# Side-chain swaps in a minibinder against a DUF3848 protein

The target is a DUF3848 domain-containing protein from Coprobacillaceae.

Target sequence: MNPQQLKNKLNKKIQKEYDEFIERLKLLSPEQIIERSYEKVFKEELMTTVQYKELSKSEINALLKMDYPLDSLYQEWLKNDLSYIPLIEDTVDDHMKKVMKLQKKDSLER

Starting binder sequence: SEEIKKDIKEIDEKIKELAKQAKELSKKLSKSKNSKIRKINKELYERFKSIVKEYKSNLSDYDPDDLILAASTLVKGSILVILMKLLLREDKKQ

The predicted pose of the binder on its target:
Amino acid sequence: MNPQQLKNKLNKKIQKEYDEFIERLKLLSPEQIIERSYEKVFKEELMTTVQYKELSKSEINALLKMDYPLDSLYQEWLKNDLSYIPLIEDTVDDHMKKVMKLQKKDSLER
Amino acid sequence: SEEIKKDIKEIDEKIKELAKQAKELSKKLSKSKNSKIRKINKELYERFKSIVKEYKSNLSDYDPDDLILAASTLVKGSILVILMKLLLREDKKQ
Repeated sequence: MNPQQLKNKLNKKIQKEYDEFIERLKLLSPEQIIERSYEKVFKEELMTTVQYKELSKSEINALLKMDYPLDSLYQEWLKNDLSYIPLIEDTVDDHMKKVMKLQKKDSLER
Repeated sequence: SEEIKKDIKEIDEKIKELAKQAKELSKKLSKSKNSKIRKINKELYERFKSIVKEYKSNLSDYDPDDLILAASTLVKGSILVILMKLLLREDKKQ
């Protein structure tokens, strides 16, 4: 199977996985839908990225061998330092360092 | 459905707050001396407005699809505002 035929097969597999994820999401409670909206947005973005990205034959085959390639990509995305979550965490950490520094200063002045 | 309608209204208020933030950030970034930053700002803010417009035009029956749309719009808008905040931080380094 040539690389384009393999890529078309991969795109169909990922689209099916995404569509099934959306159908399951619709069955959840409103609160659970809201909690999983980050996952929905980034799975959609990852799917689009795979559709446009030029992948080697070996990369395509590796993804095709997975039961849930889209979820696997999403789990790798969550480990990325540039992801949305680490950015929020950095903002909180910076604030807490300022607060703790002020508390230490107040304690020393007593 | 009533619970979904209430949740969508709460999300809508948060989207309105993000819109105020995005507008203020766009205004600050439009004054940047760096033409690349001004171009990226324009692209980010136009994308933000487009996402909100699409959300408003597609909201209909207050079903689970509408809640997914509203919650997705809030996530996308929040990411764009954060990217604009990062862009402003980069502009201040120059």

Every structure and binding outcome here is a computed prediction, not a measurement.

## I11Y/V75W

Problem: In the starting binder, our first template, Ile11 on helix 1 touches target Ile34, and Val75 on helix 3 meets target Ser37, Tyr38 and Val41. What happens when both turn aromatic?

Solution: Predicted binding is weaker, and the variant has no reliable placement. The rings may be too large for these sites.

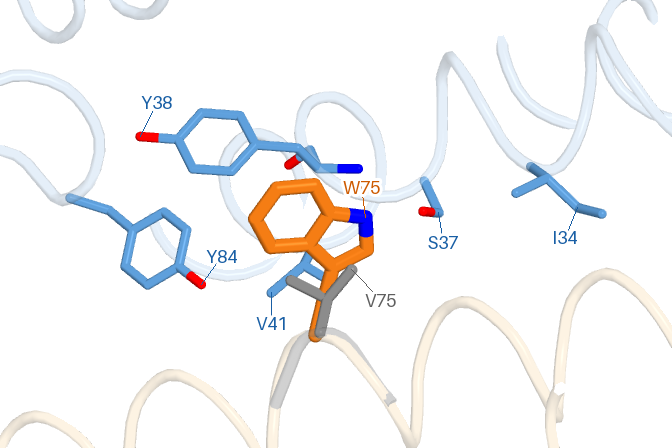
V75W laid onto the template's pose, with the old side chain gray, the new one orange, and target residues including Ser37, Tyr38 and Val41 blue. Each close-up shows one of several predicted models, with close polar atoms joined by dashes; the text follows the consensus of the predictions, so the two can differ.

## E3Q/P64Q

Problem: Binder Glu3 rests against target Pro30, and binder Pro64 against target Lys26. How does glutamine fare at both?

Solution: Predicted affinity decreases. The docking becomes uncertain, so contacts cannot explain why.

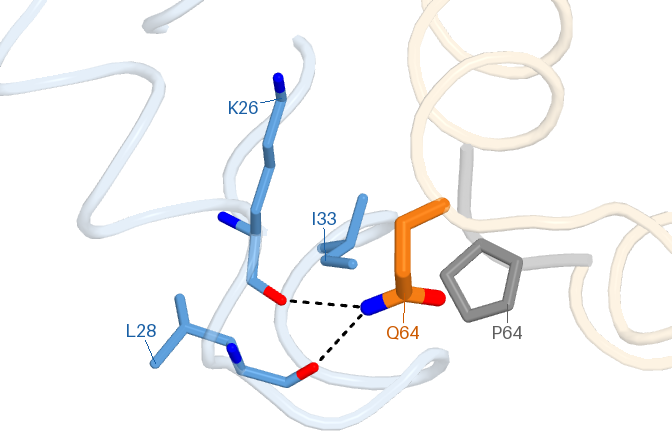
P64Q beside target Lys26, Leu28 and Ile33.

## I11Y/A71Q/S72D

Problem: Binder Ile11 and Ala71 both touch target Ile34, while binder Ser72 hydrogen-bonds to target Lys40. What do two larger side chains and an acid do?

Solution: They weaken predicted binding and leave no trustworthy pose. Aspartate could in principle pair with lysine, but crowding around target Ile34 may outweigh that.

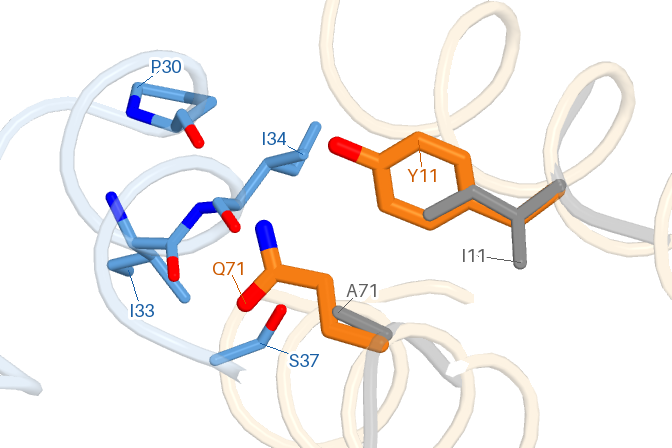
I11Y and A71Q laid onto the template's pose near target Ile33 and Ile34.

## P64I/S78D

Problem: Binder Pro64 contacts target Lys26, whereas binder Ser78 has no consistent partner. What follows from isoleucine and aspartate here?

Solution: Predicted affinity drops, and the placement is doubtful. One possible cause is the cost of bringing a charge near hydrophobic target residues.

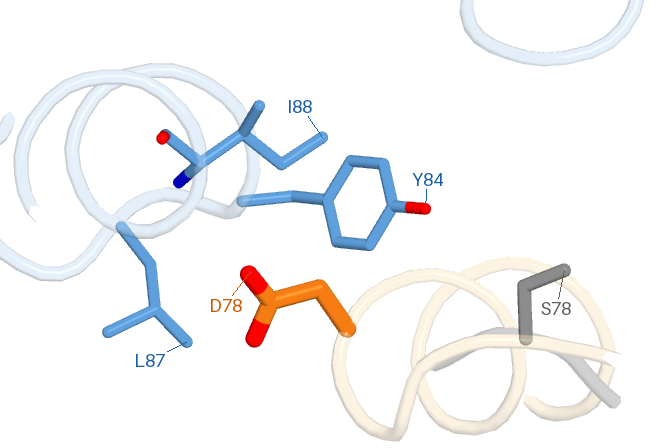
S78D laid onto the template's pose near target Tyr84, Leu87 and Ile88.

## D65E/I68W/V75Y

Problem: Binder Asp65 forms a salt bridge with target Lys26. Binder Ile68 sits among target Leu25, Lys26, Ile33 and Lys40, and binder Val75 against target Ser37, Tyr38 and Val41. What if all three grow?

Solution: Predicted binding is weaker, with no dependable pose. Glutamate keeps the charge, so the bulky rings are the likelier cause.

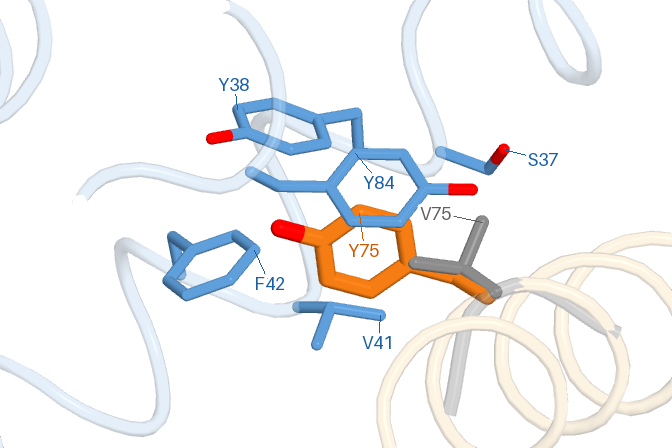
V75Y laid onto the template's pose by target Ser37, Tyr38 and Val41.

## L67I/I68F

Problem: Binder Leu67 covers target Pro30, Ile33 and Ile34, next to binder Ile68 in its site between target Leu25 and Lys40. How do swaps that keep both hydrophobic fare?

Solution: Predicted affinity decreases, and the binder cannot be placed with confidence. Shape probably matters here as well as hydrophobicity.

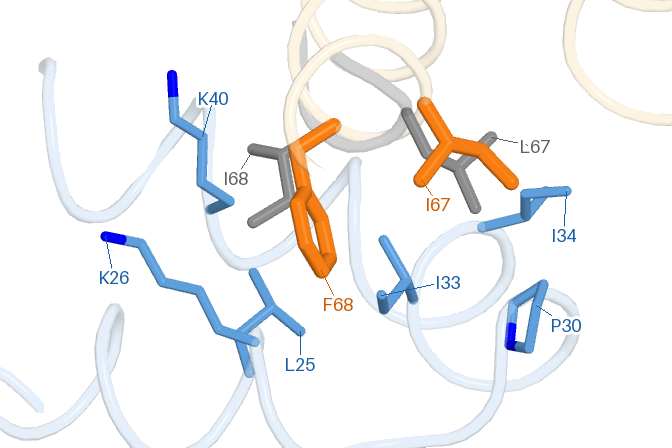
L67I/I68F laid onto the template's pose among target Leu25, Pro30, Ile33 and Ile34.

## I68K/L86M

Problem: Binder Ile68 has target Lys26 and Lys40 among its neighbours, and binder Leu86 touches target Leu87. What do lysine and methionine bring?

Solution: The result is weaker predicted binding and an unresolved pose. A positive charge between target lysines is plausibly repelled, though the methionine may contribute.

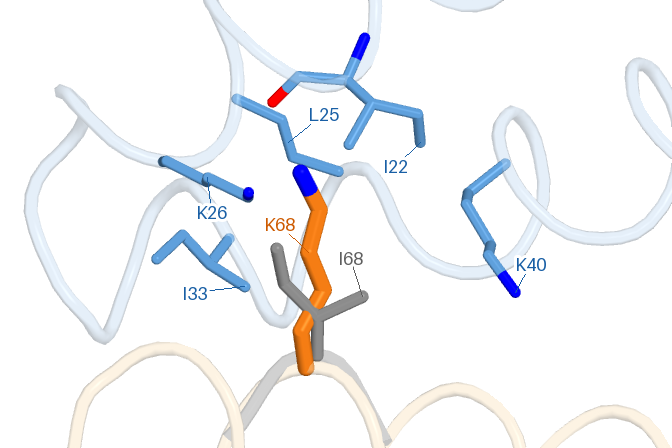
I68K laid onto the template's pose near target Leu25, Lys26 and Lys40.

## I11Q/A71S/I79V

Problem: Binder Ile11 and Ala71 flank target Ile34, and binder Ile79 reaches target Phe42 and Tyr84. What if the first two become polar and the third shrinks?

Solution: Predicted affinity is about the same, and the template stays. Binder Gln11 and Ser71 still meet target Ile34, although binder Asp7 no longer does, and binder Val79 only grazes target Phe42. These positions seem to tolerate modest changes in size.

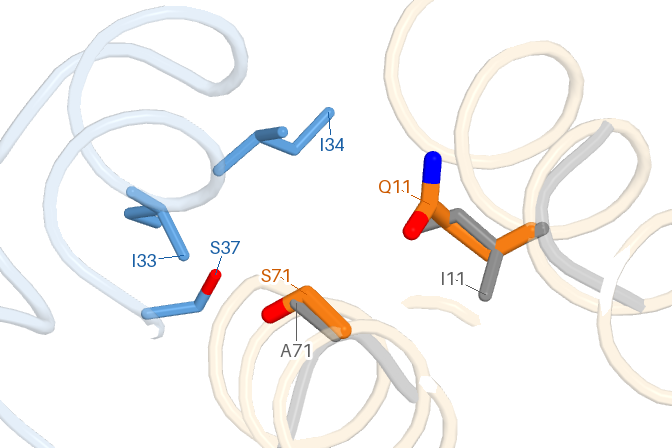
I11Q and A71S near target Ile33, Ile34 and Ser37, with the old binder laid onto the new pose.

## D7Y/L83Q

Problem: Binder Asp7, on helix 1, touches target Ile34, while binder Leu83 makes no lasting contact. How do tyrosine and glutamine compare?

Solution: Predicted binding is far stronger, and this variant becomes the template. Binder Tyr7 lies against target Pro30, Glu31 and Ile34 and hydrogen-bonds to that glutamate, while binder Gln83 finds no regular partner. The swaps are not separated, but a ring with a hydroxyl plausibly suits this hydrophobic patch and its acidic edge better than aspartate does.

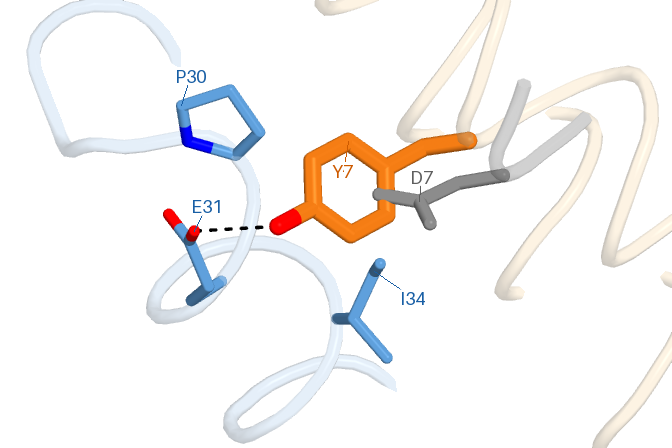
D7Y with target Pro30, Glu31 and Ile34.

## P64I/I79V/I82A

Problem: Along binder helix 3, Pro64 touches target Lys26, Ile79 meets target Phe42, and Ile82 brushes target Tyr84 and Leu87. What comes of replacing the proline and trimming both isoleucines?

Solution: Predicted affinity increases, and all three swaps are kept. Binder Ile64 now contacts target Ile33, binder Val79 retains target Phe42, and binder Ala82 settles against target Tyr84. Binder Asp65 loses its packing against target Lys26.

A better hydrophobic fit may be responsible. P64I also appears in the weaker P64I/S78D variant, so its companions or the template seem to matter.

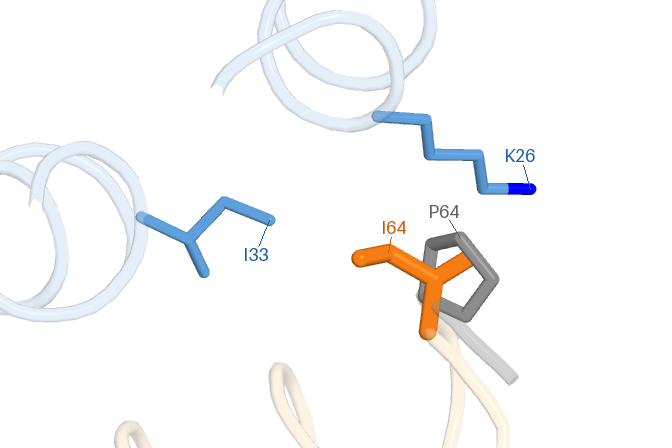
P64I with target Lys26 and Ile33.

## Y7D/A82I

Problem: Binder Tyr7 spans target Pro30, Glu31 and Ile34, and binder Ala82 touches target Tyr84. What if both revert to their starting residues?

Solution: Predicted affinity falls sharply. Binder Asp7 only skims target Pro30 and lacks the hydrogen bond, while binder Ile82 contacts target Tyr84 and Leu87. This again suggests that the tyrosine matters, without isolating it.

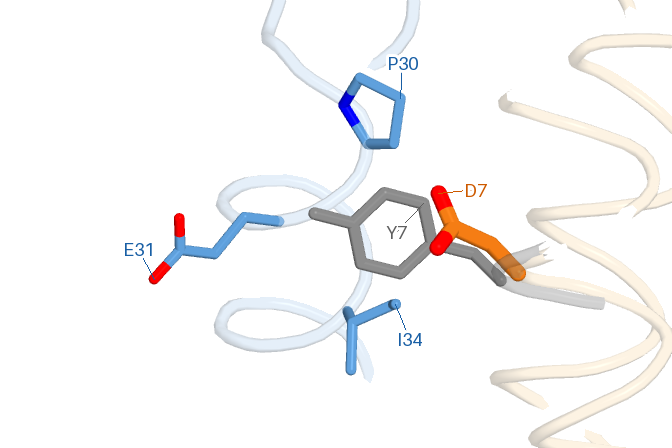
Y7D with target Pro30, Glu31 and Ile34.

## L86Y/R89E

Problem: Binder Leu86 touches target Pro86 and Leu87. Binder Arg89 meets the same proline and forms a salt bridge with target Asp90. What do a ring and a charge reversal do?

Solution: Predicted binding is stronger, making this the new template. The pose shifts, neither new residue holds a stable contact, and binder Lys85 leaves target Leu87. The contacts do not explain the gain.

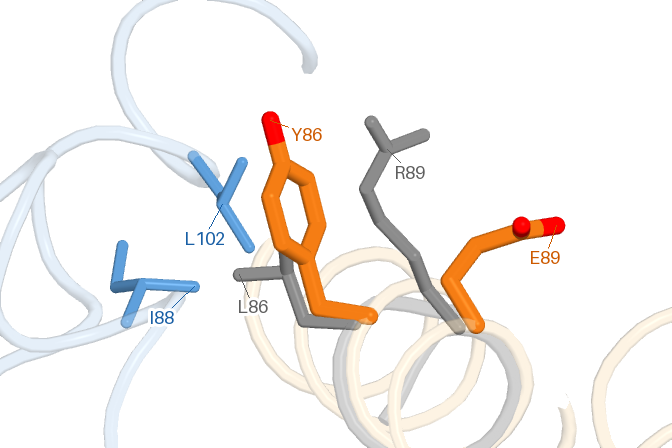
L86Y/R89E with target Ile88 and Leu102, the old binder laid onto the new pose.

## K36R/S72N

Problem: Binder Lys36, on helix 2, has no regular target partner, and binder Ser72 hydrogen-bonds to target Lys40. What is the effect of two chemically conservative swaps?

Solution: Predicted binding is much weaker. The binder moves, its Asn72 touches target Lys40 and Val41 without the hydrogen bond, and its Ile68 loses target Lys40. Since the variant carrying S72D is also predicted to be weaker, this site may need serine's small size.

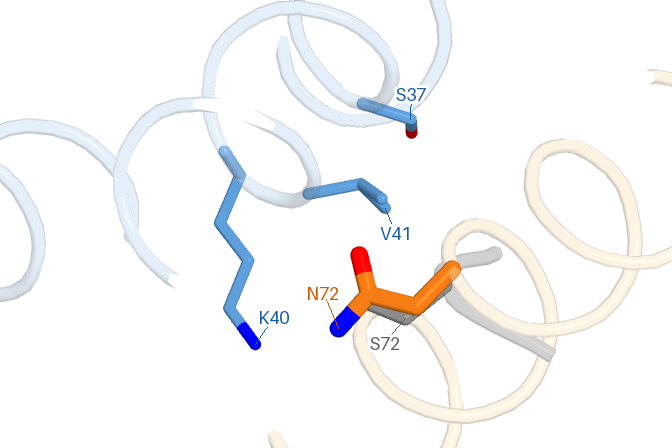
S72N with target Ser37, Lys40 and Val41.

## Y7I/I68D/V79L

Problem: Binder Tyr7 engages target Pro30, Glu31 and Ile34, binder Ile68 meets target Leu25, Lys26 and Lys40, and binder Val79 touches target Phe42. How does an acid near the lysines fare alongside two aliphatic swaps?

Solution: Predicted affinity decreases greatly, and no credible pose emerges. Isoleucine cannot supply tyrosine's hydrogen bond, and aspartate probably sacrifices packing against the lysines' carbon chains. The blame cannot be apportioned.

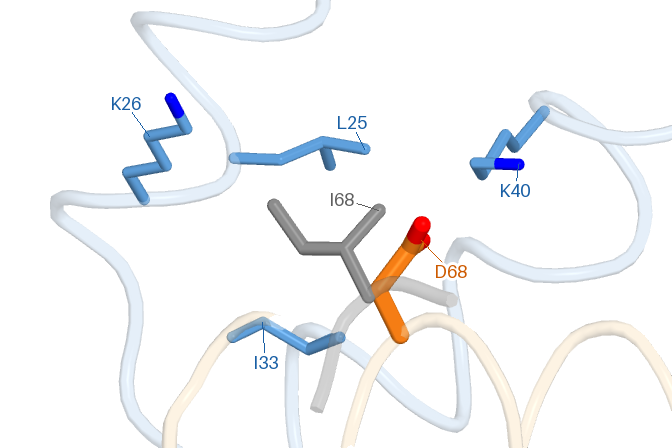
I68D among target Leu25, Lys26, Ile33 and Lys40.

## L44P/R47A/E90D

Problem: Binder Leu44 and Glu90 lack persistent target contacts, and binder Arg47 just reaches target Glu45. What happens with proline and alanine in helix 2 and a shorter acid in helix 3?

Solution: Predicted binding is essentially unchanged, so the template stands. The pose shifts, and none of the new residues engages the target steadily. Their peripheral location may explain the tolerance, although proline generally destabilizes helices.

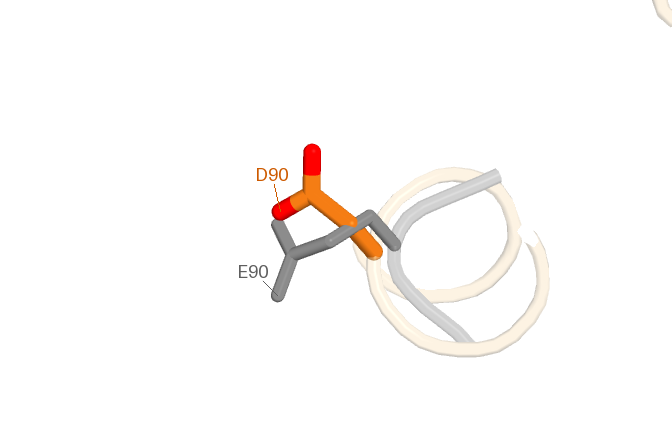
E90D, with the old binder laid onto the new pose and no target residue near enough to draw.

## I11L/E90Y

Problem: Binder Ile11 touches target Ile34, while binder Glu90 has no settled partner. What do leucine and tyrosine change?

Solution: Predicted affinity stays about level, and neither swap is kept. In a shifted pose, binder Leu11 retains target Ile34 and binder Tyr90 reaches target Met96 and Met100. Added contact need not strengthen predicted binding.

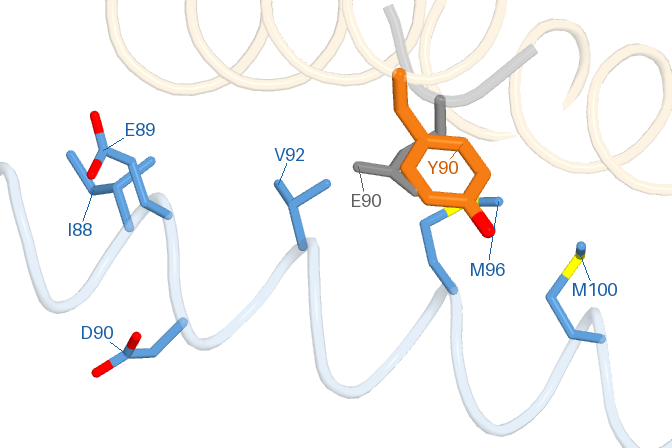
E90Y near target Val92, Met96 and Met100.

## What the target wants

The best design carries D7Y/P64I/I79V/I82A/L83Q/L86Y/R89E. Its modelled interface is confident, and its predicted binding is far stronger than the starting binder's.

Final binder sequence: SEEIKKYIKEIDEKIKELAKQAKELSKKLSKSKNSKIRKINKELYERFKSIVKEYKSNLSDYDIDDLILAASTLVKGSVLVAQMKYLLEEDKKQ

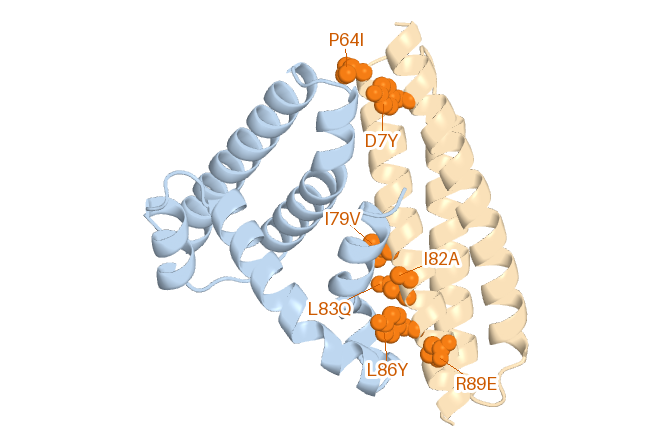
The final complex, with the target pale blue, the binder pale orange and the changed side chains as orange spheres.

The predictions favor a binder that surrounds target Pro30, Ile33 and Ile34 with hydrophobic groups, supplied here by binder Tyr7, Ile11, Ile64, Leu67 and Ala71. Tyrosine at position 7 also offers a hydrogen bond to target Glu31.

Along helix 3, they favor compact aliphatic side chains: binder Ile68 against target Leu25, Lys26 and Lys40, binder Val75 against target Ser37, Tyr38 and Val41, and binder Val79 against target Phe42. Binder Lys76 also leans on target Val41. Short polar residues complete the face, with binder Asp65 pairing with target Lys26 and binder Ser72 hydrogen-bonding to target Lys40.

Because the swaps come in groups, the cautions are inferences. The predictions disfavor aromatic rings at binder positions 11, 68 and 75, either charge at 68, anything larger than serine at 72, and giving up the tyrosine at 7.